The target is the GMP phosphodiesterase delta subunit domain-containing protein from Ecdysozoa.

Target sequence: MSVVGKKLSSSIAAQGADTEGPSPTTPTAATGGTSVQSTVTPDYVLQLNKITDDYLCTPDANIYEIDFTRFKIRDLESGAVLFEIAKPSLSDITHTAGSDTKAKDSVASTTNDEPAGAPSAATTTTTGTEDTEETFEPNAGRYVRYQFTPQFLKLKTVGATVEFTVGSKSVKNFRMIERHFFKDRLLKTFDFEFGYCIPFSKNTCEHIYEFPTIPPDLVNEMIQHPFETRSDSFYFVDGCLVMHNKADYAYNGGL

Starting nanobody, numbered sequentially along the chain: QVQLVETGGGLVQTGGSLRLSCKASGRTFGINLMGWFRQAPGKERDFVAKIRGSDDRTTYADSVKGRFTISRDNASNMVYLLMNNLKPEDTAVYYCAARQRFPFLGGMSSSTVYWGQGTQVTVSS

Structure prediction before any mutation:
């Protein structure tokens, strides 16, 4: 069920300063993400009719230093934790003492097949993907390939808990829009709001993914065509695109 | 998290051989790259060899090509450095390194890097 349910908005950010509402501008809509260097806005990505060909921003667009550190997925119907992963802190690494990072692989697996992580306005073959895989430097990746079983498509509601830190700048109107396609068919749009984050804060929130009922014929098509289910995830701060991640999905149990 | 423990260092004569071992323990899921670095006194830590977890592709520093061989045993979470034809300039503290990848939902991933405590290799004339 990478065919994900409807969006939920939750206000989990710390209270405090005045929160500006979103201020969407209406840029020229474009197909496939090859548009002129117009401002990429929430309204622009909500109007896309396919997965973009390229990333719409560079990794340098993350001027807020937003860094995700923990992720947990649970089946809300049963309460079972399906997947949990956390990266260790630097203090844990320097002590060489074990800190358990619990990851349950029953729902997802990942591969090292990553597309080039080119900047949206630049080419592209200086990609971080191979350099990322071949260097001993910590970094953020922008692409994941998931391998699920067909049973994943039977889930109804999934809670995704994320933990992240922010840098020295306050984060206003933090919002994620995620669009799922099978081939050229839009399956679902998720539109989650994180709200406001104060500088140097650690934040935890849960997003609820309600999976729609997918016609049985389409479910079978998705199982039979691995990695043709794809997603774009767009992260905005105050209406400005700061991160863009891509994924593709198989539901055939790994073969 | 992951802990790396190196063994097999010691004193050896010029032209001799030594085999270093590194055991990774703890939460080893997602380790996709392991390797060896070395640091001579007063110098920066230098790359020696690495092995990619997905396909065992190996890469060596030019100074050790043809003399050193990196290998691994995935079942035991071990990586090895076989060092042949040792020279005095190979004298250093040798460190094991591992890179672990953390896949998150929505196409996001990140990584971290672990280092062992190091093992001394001394090559005498």
């Amino acid at each position: 069920m990478s065919v994900v349910g409807k969006k939920l908005s939750s206000s989990i950010a710390a209270q405090g300063a005045d929160t500006e509402g979103p201020s969407p501008t209406t840029p020229t809509a474009a197909t496939g993400g090859t548009s002129v260097q117009s401002t990429v806005t929430p309204d622009y990505v909500l109007q896309l009719n396919k997965i973009t060909d390229d990333y719409l921003c560079t990794p340098d667009a993350n001027i807020y230093e937003i860094d995700f550190t923990r992720f947990k997925i649970r089946d809300l119907e049963s309460g079972a934790v399906l997947f949990e992963i956390a990266k260790p802190s630097l203090s844990d690494i320097t002590h060489t003492a074990g800190s358990d990072t619990k990851a349950k692989d029953s729902v997802a697996s990942t591969t090292n097949d990553e597309p080039a992580g080119a900047p949206s306005a630049a080419t592209t073959t200086t990609t971080g993907t191979e350099d990322t895989e071949e260097t001993f430097e910590p970094n953020a990746g922008r692409y994941v390939r998931y391998q699920f079983t067909p049973q994943f498509l039977k889930l109804k509601t999934v809670g995704a808990t994320v933990e992240f830190t922010v840098g020295s700048k306050s984060v206003k109107n933090f919002r994620m829009i995620e669009r799922h396609f099978f081939k050229d068919r839009l399956l679902k749009t998720f539109d989650f709001e994180f709200g406001y984050c104060i500088p140097f804060s650690k934040n935890t929130c849960e997003h609820i993914y309600e999976f729609p009922t997918i016609p049985p014929d389409l479910v079978n098509e998705m199982i039979q065509h691995p990695f043709e289910t794809r997603s774009d995830s767009f992260y905005f701060v105050d209406g400005c695109l700061v991160m863009h991640n891509k994924a593709d999905y198989a539901y055939n149990g790994g073969l | 998290q992951v802990q790396l423990v190196e063994t097999g260092g010691g004193l050896v004569q010029t032209g001799g051989s030594l085999r270093l071992s590194c055991k990774a323990s703890g939460r080893t899921f997602g380790i996709n790259l392991m390797g060896w670095f070395r640091q001579a006194p007063g110098k920066e830590r230098d790359f020696v060899a690495k092995i990619r977890g997905s396909d065992d592709r190996t890469t060596y520093a030019d100074s050790v090509k043809g003399r050193f061989t990196i290998s691994r045993d995935n079942a035991s979470n071990m990586v090895y450095l076989l060092m042949n034809n040792l020279k005095p300039e190979d004298t250093a503290v040798y460190y094991c390194a591992a890179r672990q990848r953390f896949p998150f939902l929505g196409g996001m991933s990140s990584s971290t890097v672990y280092w062992g405590q190091g093992t001394q290799v001394t090559v005498s004339s």

All structures and changes in binding described here are computed predictions, not laboratory measurements.

The first design, Phe29Asp/Phe102Met, is predicted to bind far more weakly than the starting nanobody. Originally, Phe29 in CDR1 rests against target Ile85, and Phe102 in CDR3 lies along target Ile85, Ala86, Lys87 and Pro88. The variant cannot be placed reliably. Losing aromatic cover over this patch is a plausible cause, but the two changes cannot be judged separately.

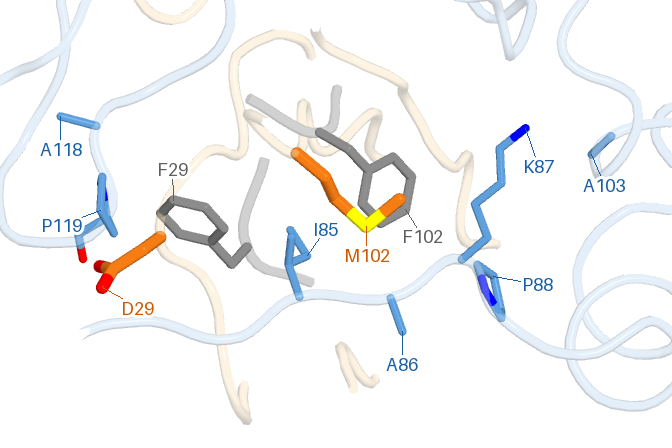
Phe29Asp/Phe102Met near target Ile85 to Pro88, with old side chains in gray, new ones in orange and target residues in blue. These views use one predicted model apiece and draw its polar contacts as dashes; the text follows the consensus of the predictions, so the two can differ.

Thr112Val, in CDR3, is predicted to strengthen binding. Threonine only grazes target Pro88, Ile93 and Pro138, whereas valine settles against Ile93 as the nanobody shifts. Replacing a hydroxyl with a methyl keeps the size and probably suits these nonpolar neighbors. This design becomes the parent sequence.

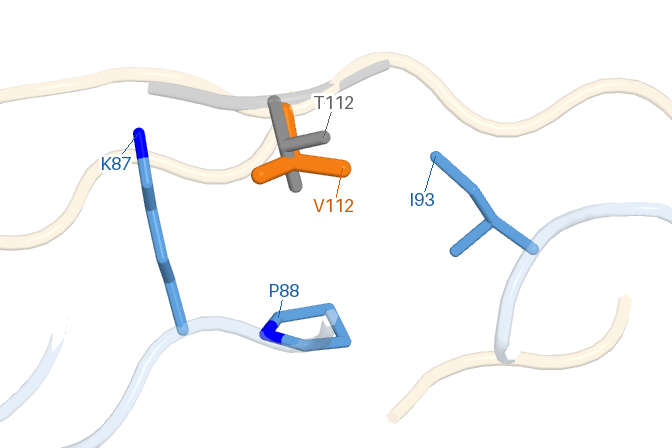
Thr112Val beside target Lys87, Pro88 and Ile93, with the old binder laid onto the new pose.

With Arg99Lys/Gly106Ser, both in CDR3, predicted binding is improved. Lys99 keeps arginine's hydrogen bonds to target Asn139 and the Thr135 backbone, adding one to the Glu137 backbone and a salt bridge with Glu134. Ser106 trades glycine's backbone bond to target Ser233 for bonds to Tyr146 and Asn245, and its hydroxyl reaches Glu178. These gains seem to outweigh losses in the shifted pose, including binder Arg52's salt bridge with target Glu134. Both changes are kept, their separate contributions unresolved here.

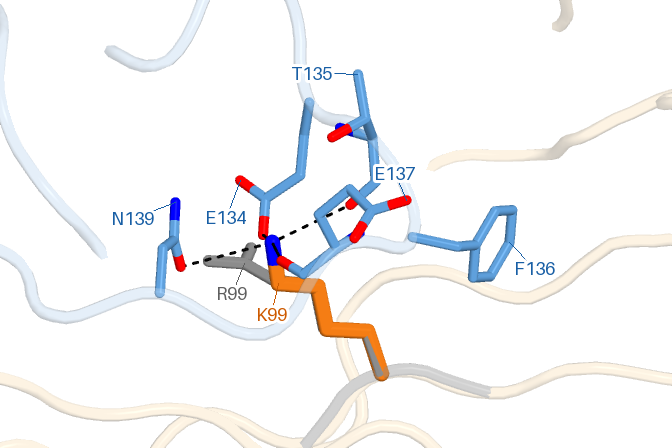
Arg99Lys among target Glu134, Thr135, Glu137 and Asn139, with the old binder laid onto the new pose.

Phe104His gives a much poorer predicted binder. This CDR3 phenylalanine nestles among target Phe68, Thr69, Phe71 and Ile85, while its backbone bonds to Tyr146. With histidine, no dependable complex emerges, suggesting that a smaller, more polar ring fits this largely hydrophobic site badly.

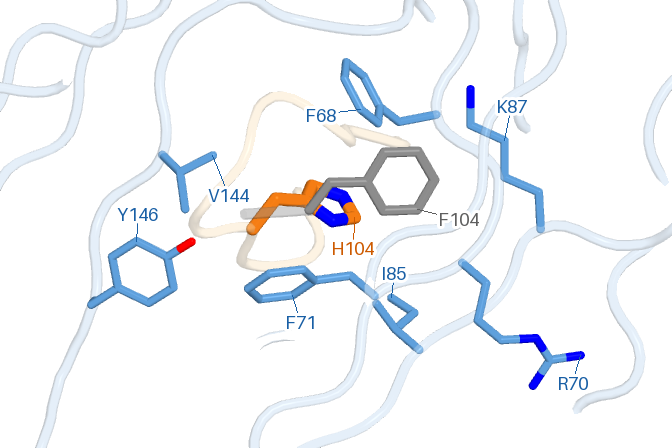
Phe104His with target Phe68, Phe71, Ile85 and Tyr146.

The Gly30Lys/Phe102His design is expected to be a far weaker binder. Gly30 in CDR1 has no lasting target contact, while Phe102 covers target Ile85 to Pro88. The variant's placement is uncertain. Histidine may cover that stretch poorly, though replacing a flexible glycine could also disturb CDR1.

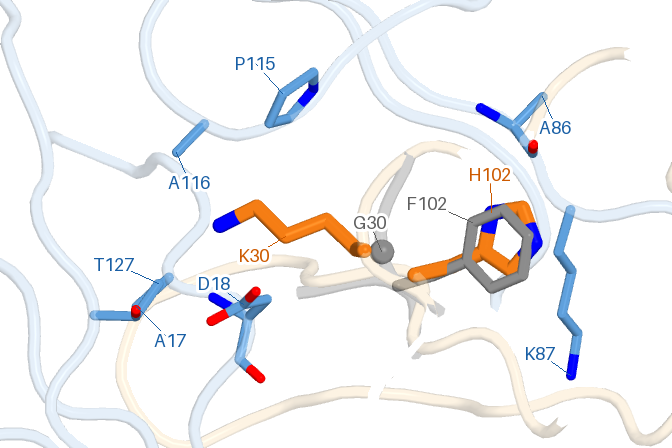
Gly30Lys/Phe102His laid onto the earlier pose, with target Ala86 and Lys87.

Gly107Pro is predicted to weaken binding sharply. In the parent sequence, this CDR3 glycine hydrogen-bonds through its backbone to target Tyr146 and the backbone of Tyr143. Proline lacks an amide hydrogen and restricts the chain's shape, either of which could explain why no convincing binding mode remains.

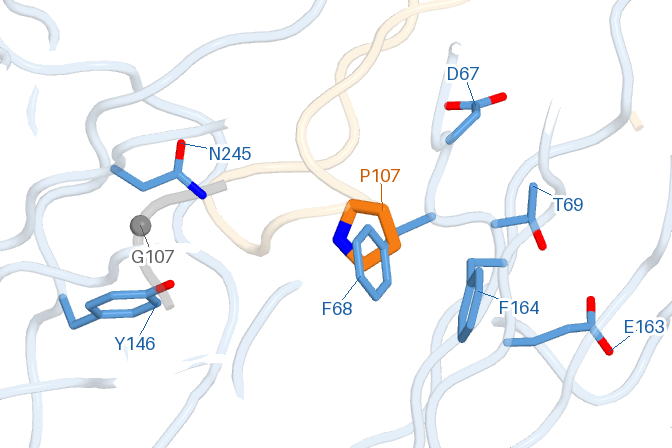
Gly107Pro laid onto the earlier pose, near target Phe68, Tyr146 and Asn245.

For Ser109Pro, predicted binding is greatly reduced. Ser109 in CDR3 pairs backbone to backbone with target Gly141, and the variant finds no reliable position. Proline's ring probably disrupts the geometry this pairing needs.

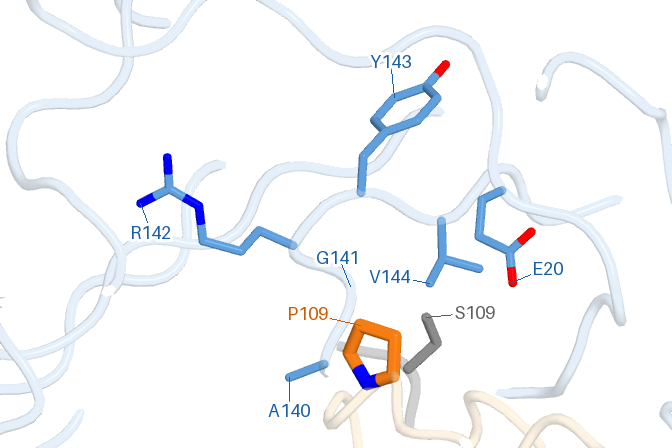
Ser109Pro laid onto the earlier pose, beside target Ala140 to Val144.

The Met108Asn design is predicted to bind more tightly. Methionine at this CDR3 position leans on target Phe68 and Tyr235. Asparagine still touches Phe68 and forms hydrogen bonds with Tyr235 and Asn245, so its amide appears to satisfy polar groups that methionine cannot. The pose also adjusts, bringing binder Phe29, Phe104 and Leu105 against target Ile85, Arg70 and Val162, respectively. Asn108 joins the parent sequence.

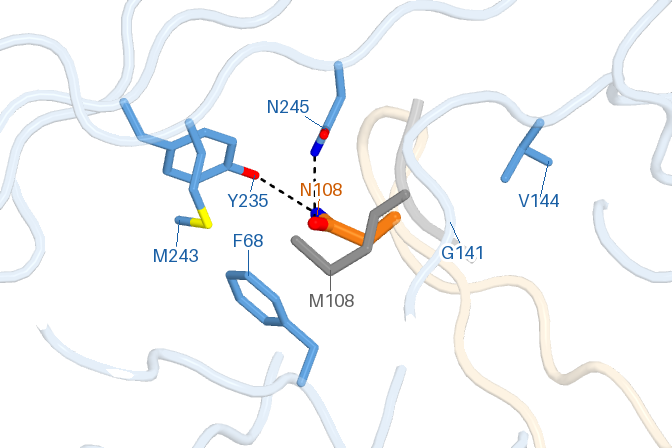
Met108Asn with target Phe68, Tyr235 and Asn245.

Phe29Ser is predicted to weaken binding substantially. Where phenylalanine meets target Ile85, serine meets Phe83 in an altered pose. Binder Phe102 also loses target Pro88, and binder Leu105 loses target Val162. The large CDR1 ring may therefore help to keep CDR3 seated.

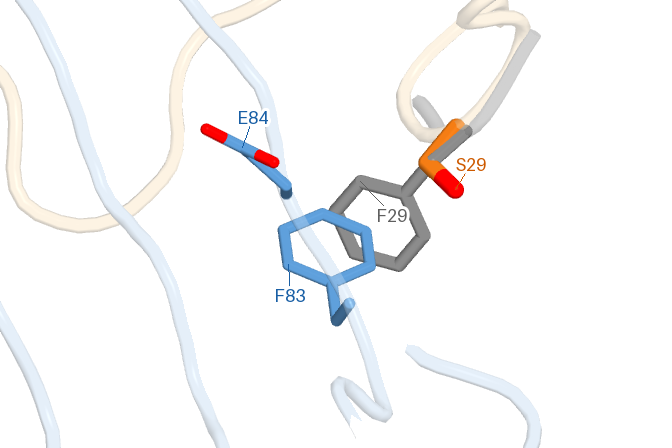
Phe29Ser near target Phe83 and Glu84, with the old binder laid onto the new pose.

Arg101Asp/Val112Ile, both in CDR3, makes a far poorer predicted binder. Arg101 hydrogen-bonds to the side chain and backbone of target Asn139, but aspartate merely brushes Thr125. Ile112 retains target Pro88 and Ile93 but lacks the Lys87 contact that valine now makes. Binder Lys99 and Asn108 lose hydrogen bonds too. A negative charge may be unwelcome near this glutamate-rich target loop, although either change could be responsible.

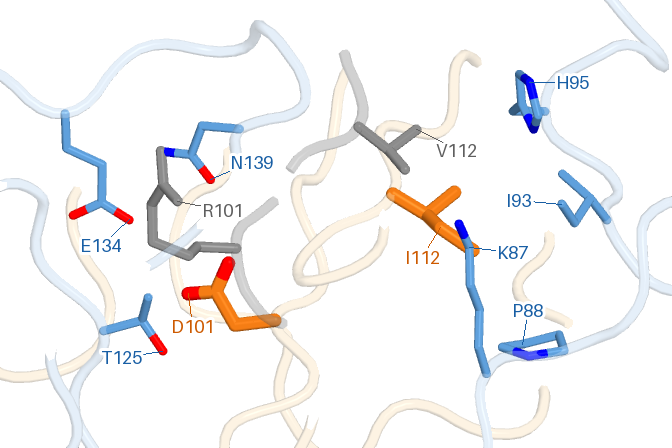
Arg101Asp/Val112Ile with target Lys87, Pro88, Ile93, Thr125 and Asn139.

With Lys99Phe/Phe102Ile, the nanobody is predicted to bind much more weakly. No trustworthy pose is found, so the explanation rests on the old contacts. Phenylalanine cannot reproduce lysine's salt bridge and hydrogen bonds along target Glu134 to Asn139, and branched isoleucine offers no flat face to target Ile85 to Pro88. Either loss might suffice.

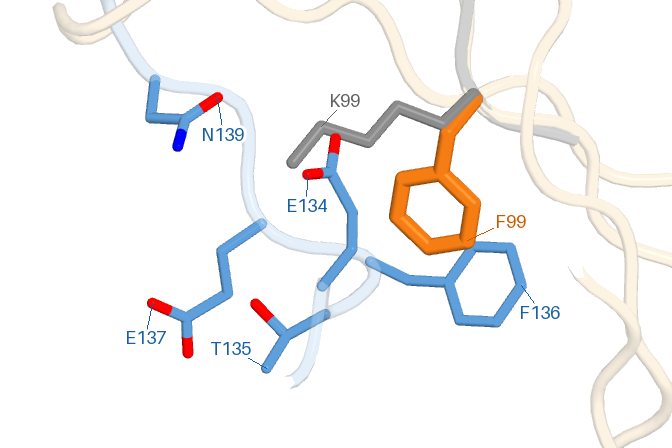
Lys99Phe laid onto the earlier pose, among target Glu134, Phe136 and Asn139.

Phe102Asp alone leaves predicted binding severely reduced. A short, charged side chain replaces the ring spanning target Ile85 to Pro88, and the complex becomes ill-defined. Although target Lys87 is positive, this position seems to need nonpolar surface more than an opposite charge.

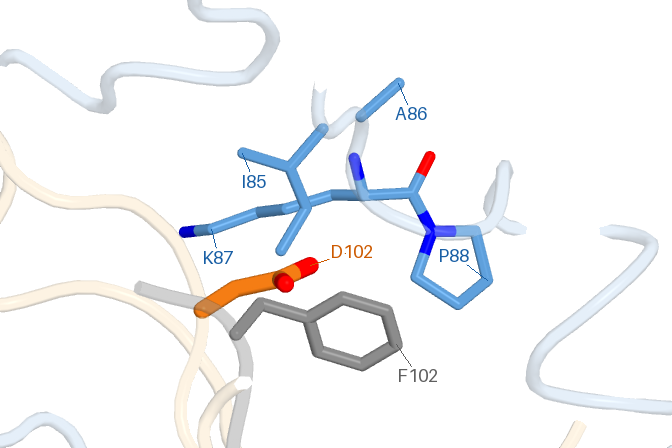
Phe102Asp beside target Ile85, Ala86, Lys87 and Pro88.

Lys99Arg, which restores the starting residue, is expected to give a much weaker binder. Of lysine's contacts, arginine keeps only the bond to the target Thr135 backbone. The pose moves, and binder Arg101 loses its bond to the side chain of target Asn139. Lysine itself thus matters in this parent sequence, perhaps because its compact charged tip fits the loop better than arginine's broad one.

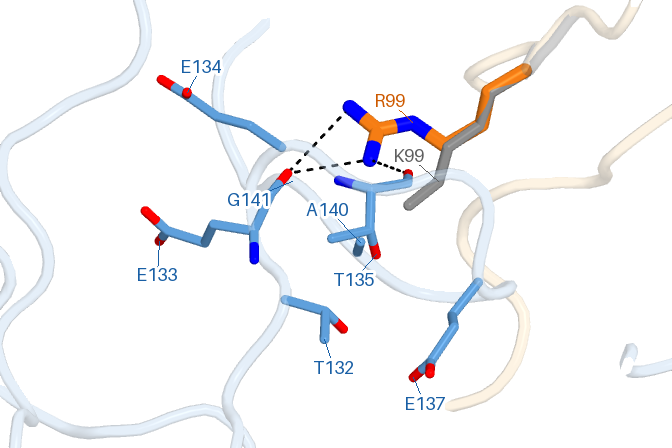
Lys99Arg near target Glu134, Thr135 and Glu137, with the old binder laid onto the new pose.

Val112Ile by itself is predicted to weaken binding greatly. Isoleucine stays against target Pro88 and Ile93 but loses Lys87, while binder Arg101, Leu105 and Ser106 give up contacts with target Asn139, Tyr209 and Asn245, respectively. One extra carbon apparently nudges CDR3 out of place. The earlier paired result therefore cannot be pinned on Arg101Asp.

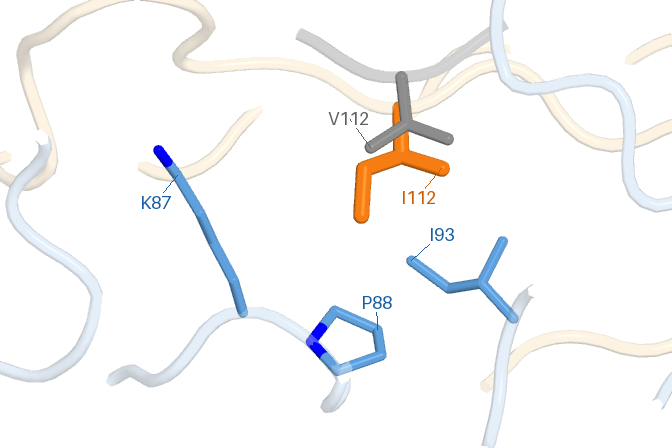
Val112Ile with target Lys87, Pro88 and Ile93.

The Pro103Trp design is a poorer predicted binder. This CDR3 proline touches target Ile85 and Val144, and tryptophan keeps Val144 while exchanging Ile85 for Phe83. Binder Leu105 gains a backbone bond to target Tyr146 but loses Tyr209, and binder Phe29 and Ser106 also lose contacts. Added bulk or lost rigidity may displace these neighbors.

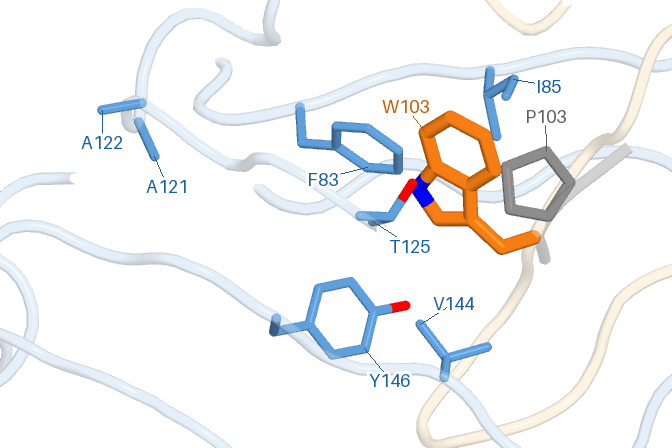
Pro103Trp with target Phe83, Ile85, Val144 and Tyr146.

Predicted binding is steeply reduced by Phe104Trp. In the parent sequence, phenylalanine is surrounded by target Phe68 to Phe71, Ile85 and Lys87, and the tryptophan variant has no credible placement. Since histidine also fares badly, the site seems to select for the size and character of a phenyl ring.

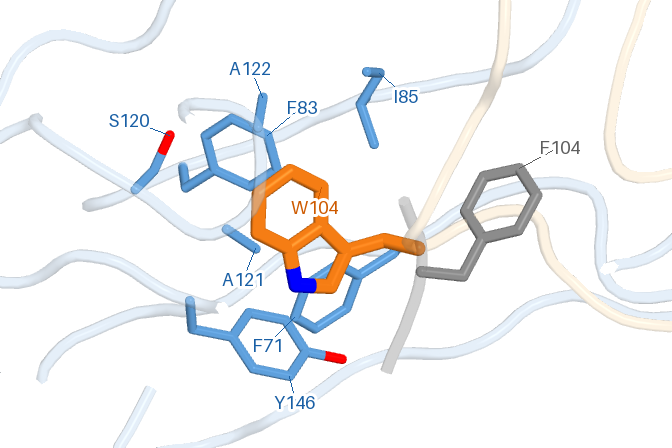
Phe104Trp laid onto the earlier pose, near target Phe71, Phe83, Ile85 and Tyr146.

The Ser109Asn/Ser110Arg design is predicted to bind far more weakly. In CDR3, Ser109 pairs with the backbone of target Gly141, and Ser110 touches and hydrogen-bonds to target Lys87. The variant's pose is unresolved. Larger side chains may crowd this segment, and arginine may repel Lys87, but neither change is tested alone.

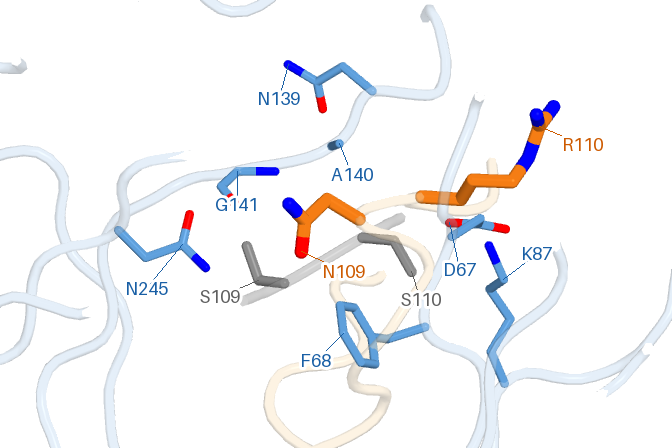
Ser109Asn/Ser110Arg laid onto the earlier pose, near target Lys87, Asn139 and Gly141.

The best design overall carries Arg99Lys/Gly106Ser/Met108Asn/Thr112Val and is expected to be a far stronger binder than the starting nanobody, with a confidently modelled interface.

Final sequence: QVQLVETGGGLVQTGGSLRLSCKASGRTFGINLMGWFRQAPGKERDFVAKIRGSDDRTTYADSVKGRFTISRDNASNMVYLLMNNLKPEDTAVYYCAAKQRFPFLSGNSSSVVYWGQGTQVTVSS

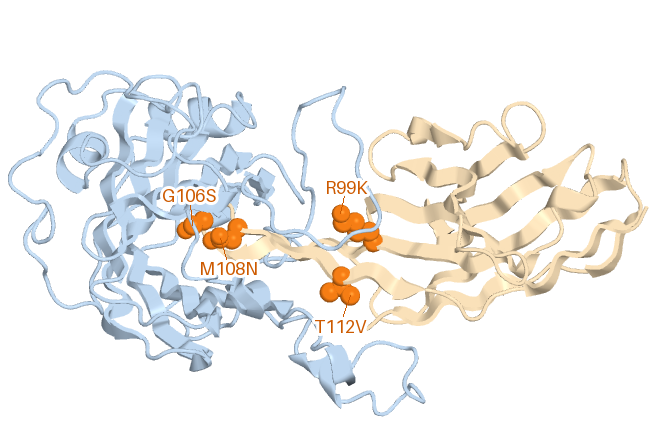
The final complex, with the target in pale blue, the binder in pale orange and side chains that differ from the start as orange spheres.

Against this target, the predictions favor an interface carried mainly by CDR3. Its hydrophobic part calls for phenylalanine at binder positions 102 and 104, covering target Ile85 to Pro88 and the strand from Phe68 to Phe71. Binder Phe29 and Pro103 support it at target Ile85, and Leu105, never varied, reaches target Phe71, Val162 and Tyr209.

The favored polar contacts come from binder Lys99, facing the target loop from Glu134 to Asn139, and Asn108, bonding to target Tyr235 and Asn245. Binder Ser106 reaches target Glu178, though its benefit is never isolated. Small residues at binder positions 107, 109 and 110 appear to preserve the hydrogen bonds along that segment, and valine is preferred at 112, beside target Ile93.

The predictions argue against polar replacements for the binder's phenylalanines at 29, 102 and 104, proline at 107 or 109, and extra bulk at 103, 104 or 112. Even arginine for lysine at 99 is disfavored, so matching a side chain's shape appears to matter as much as matching its charge.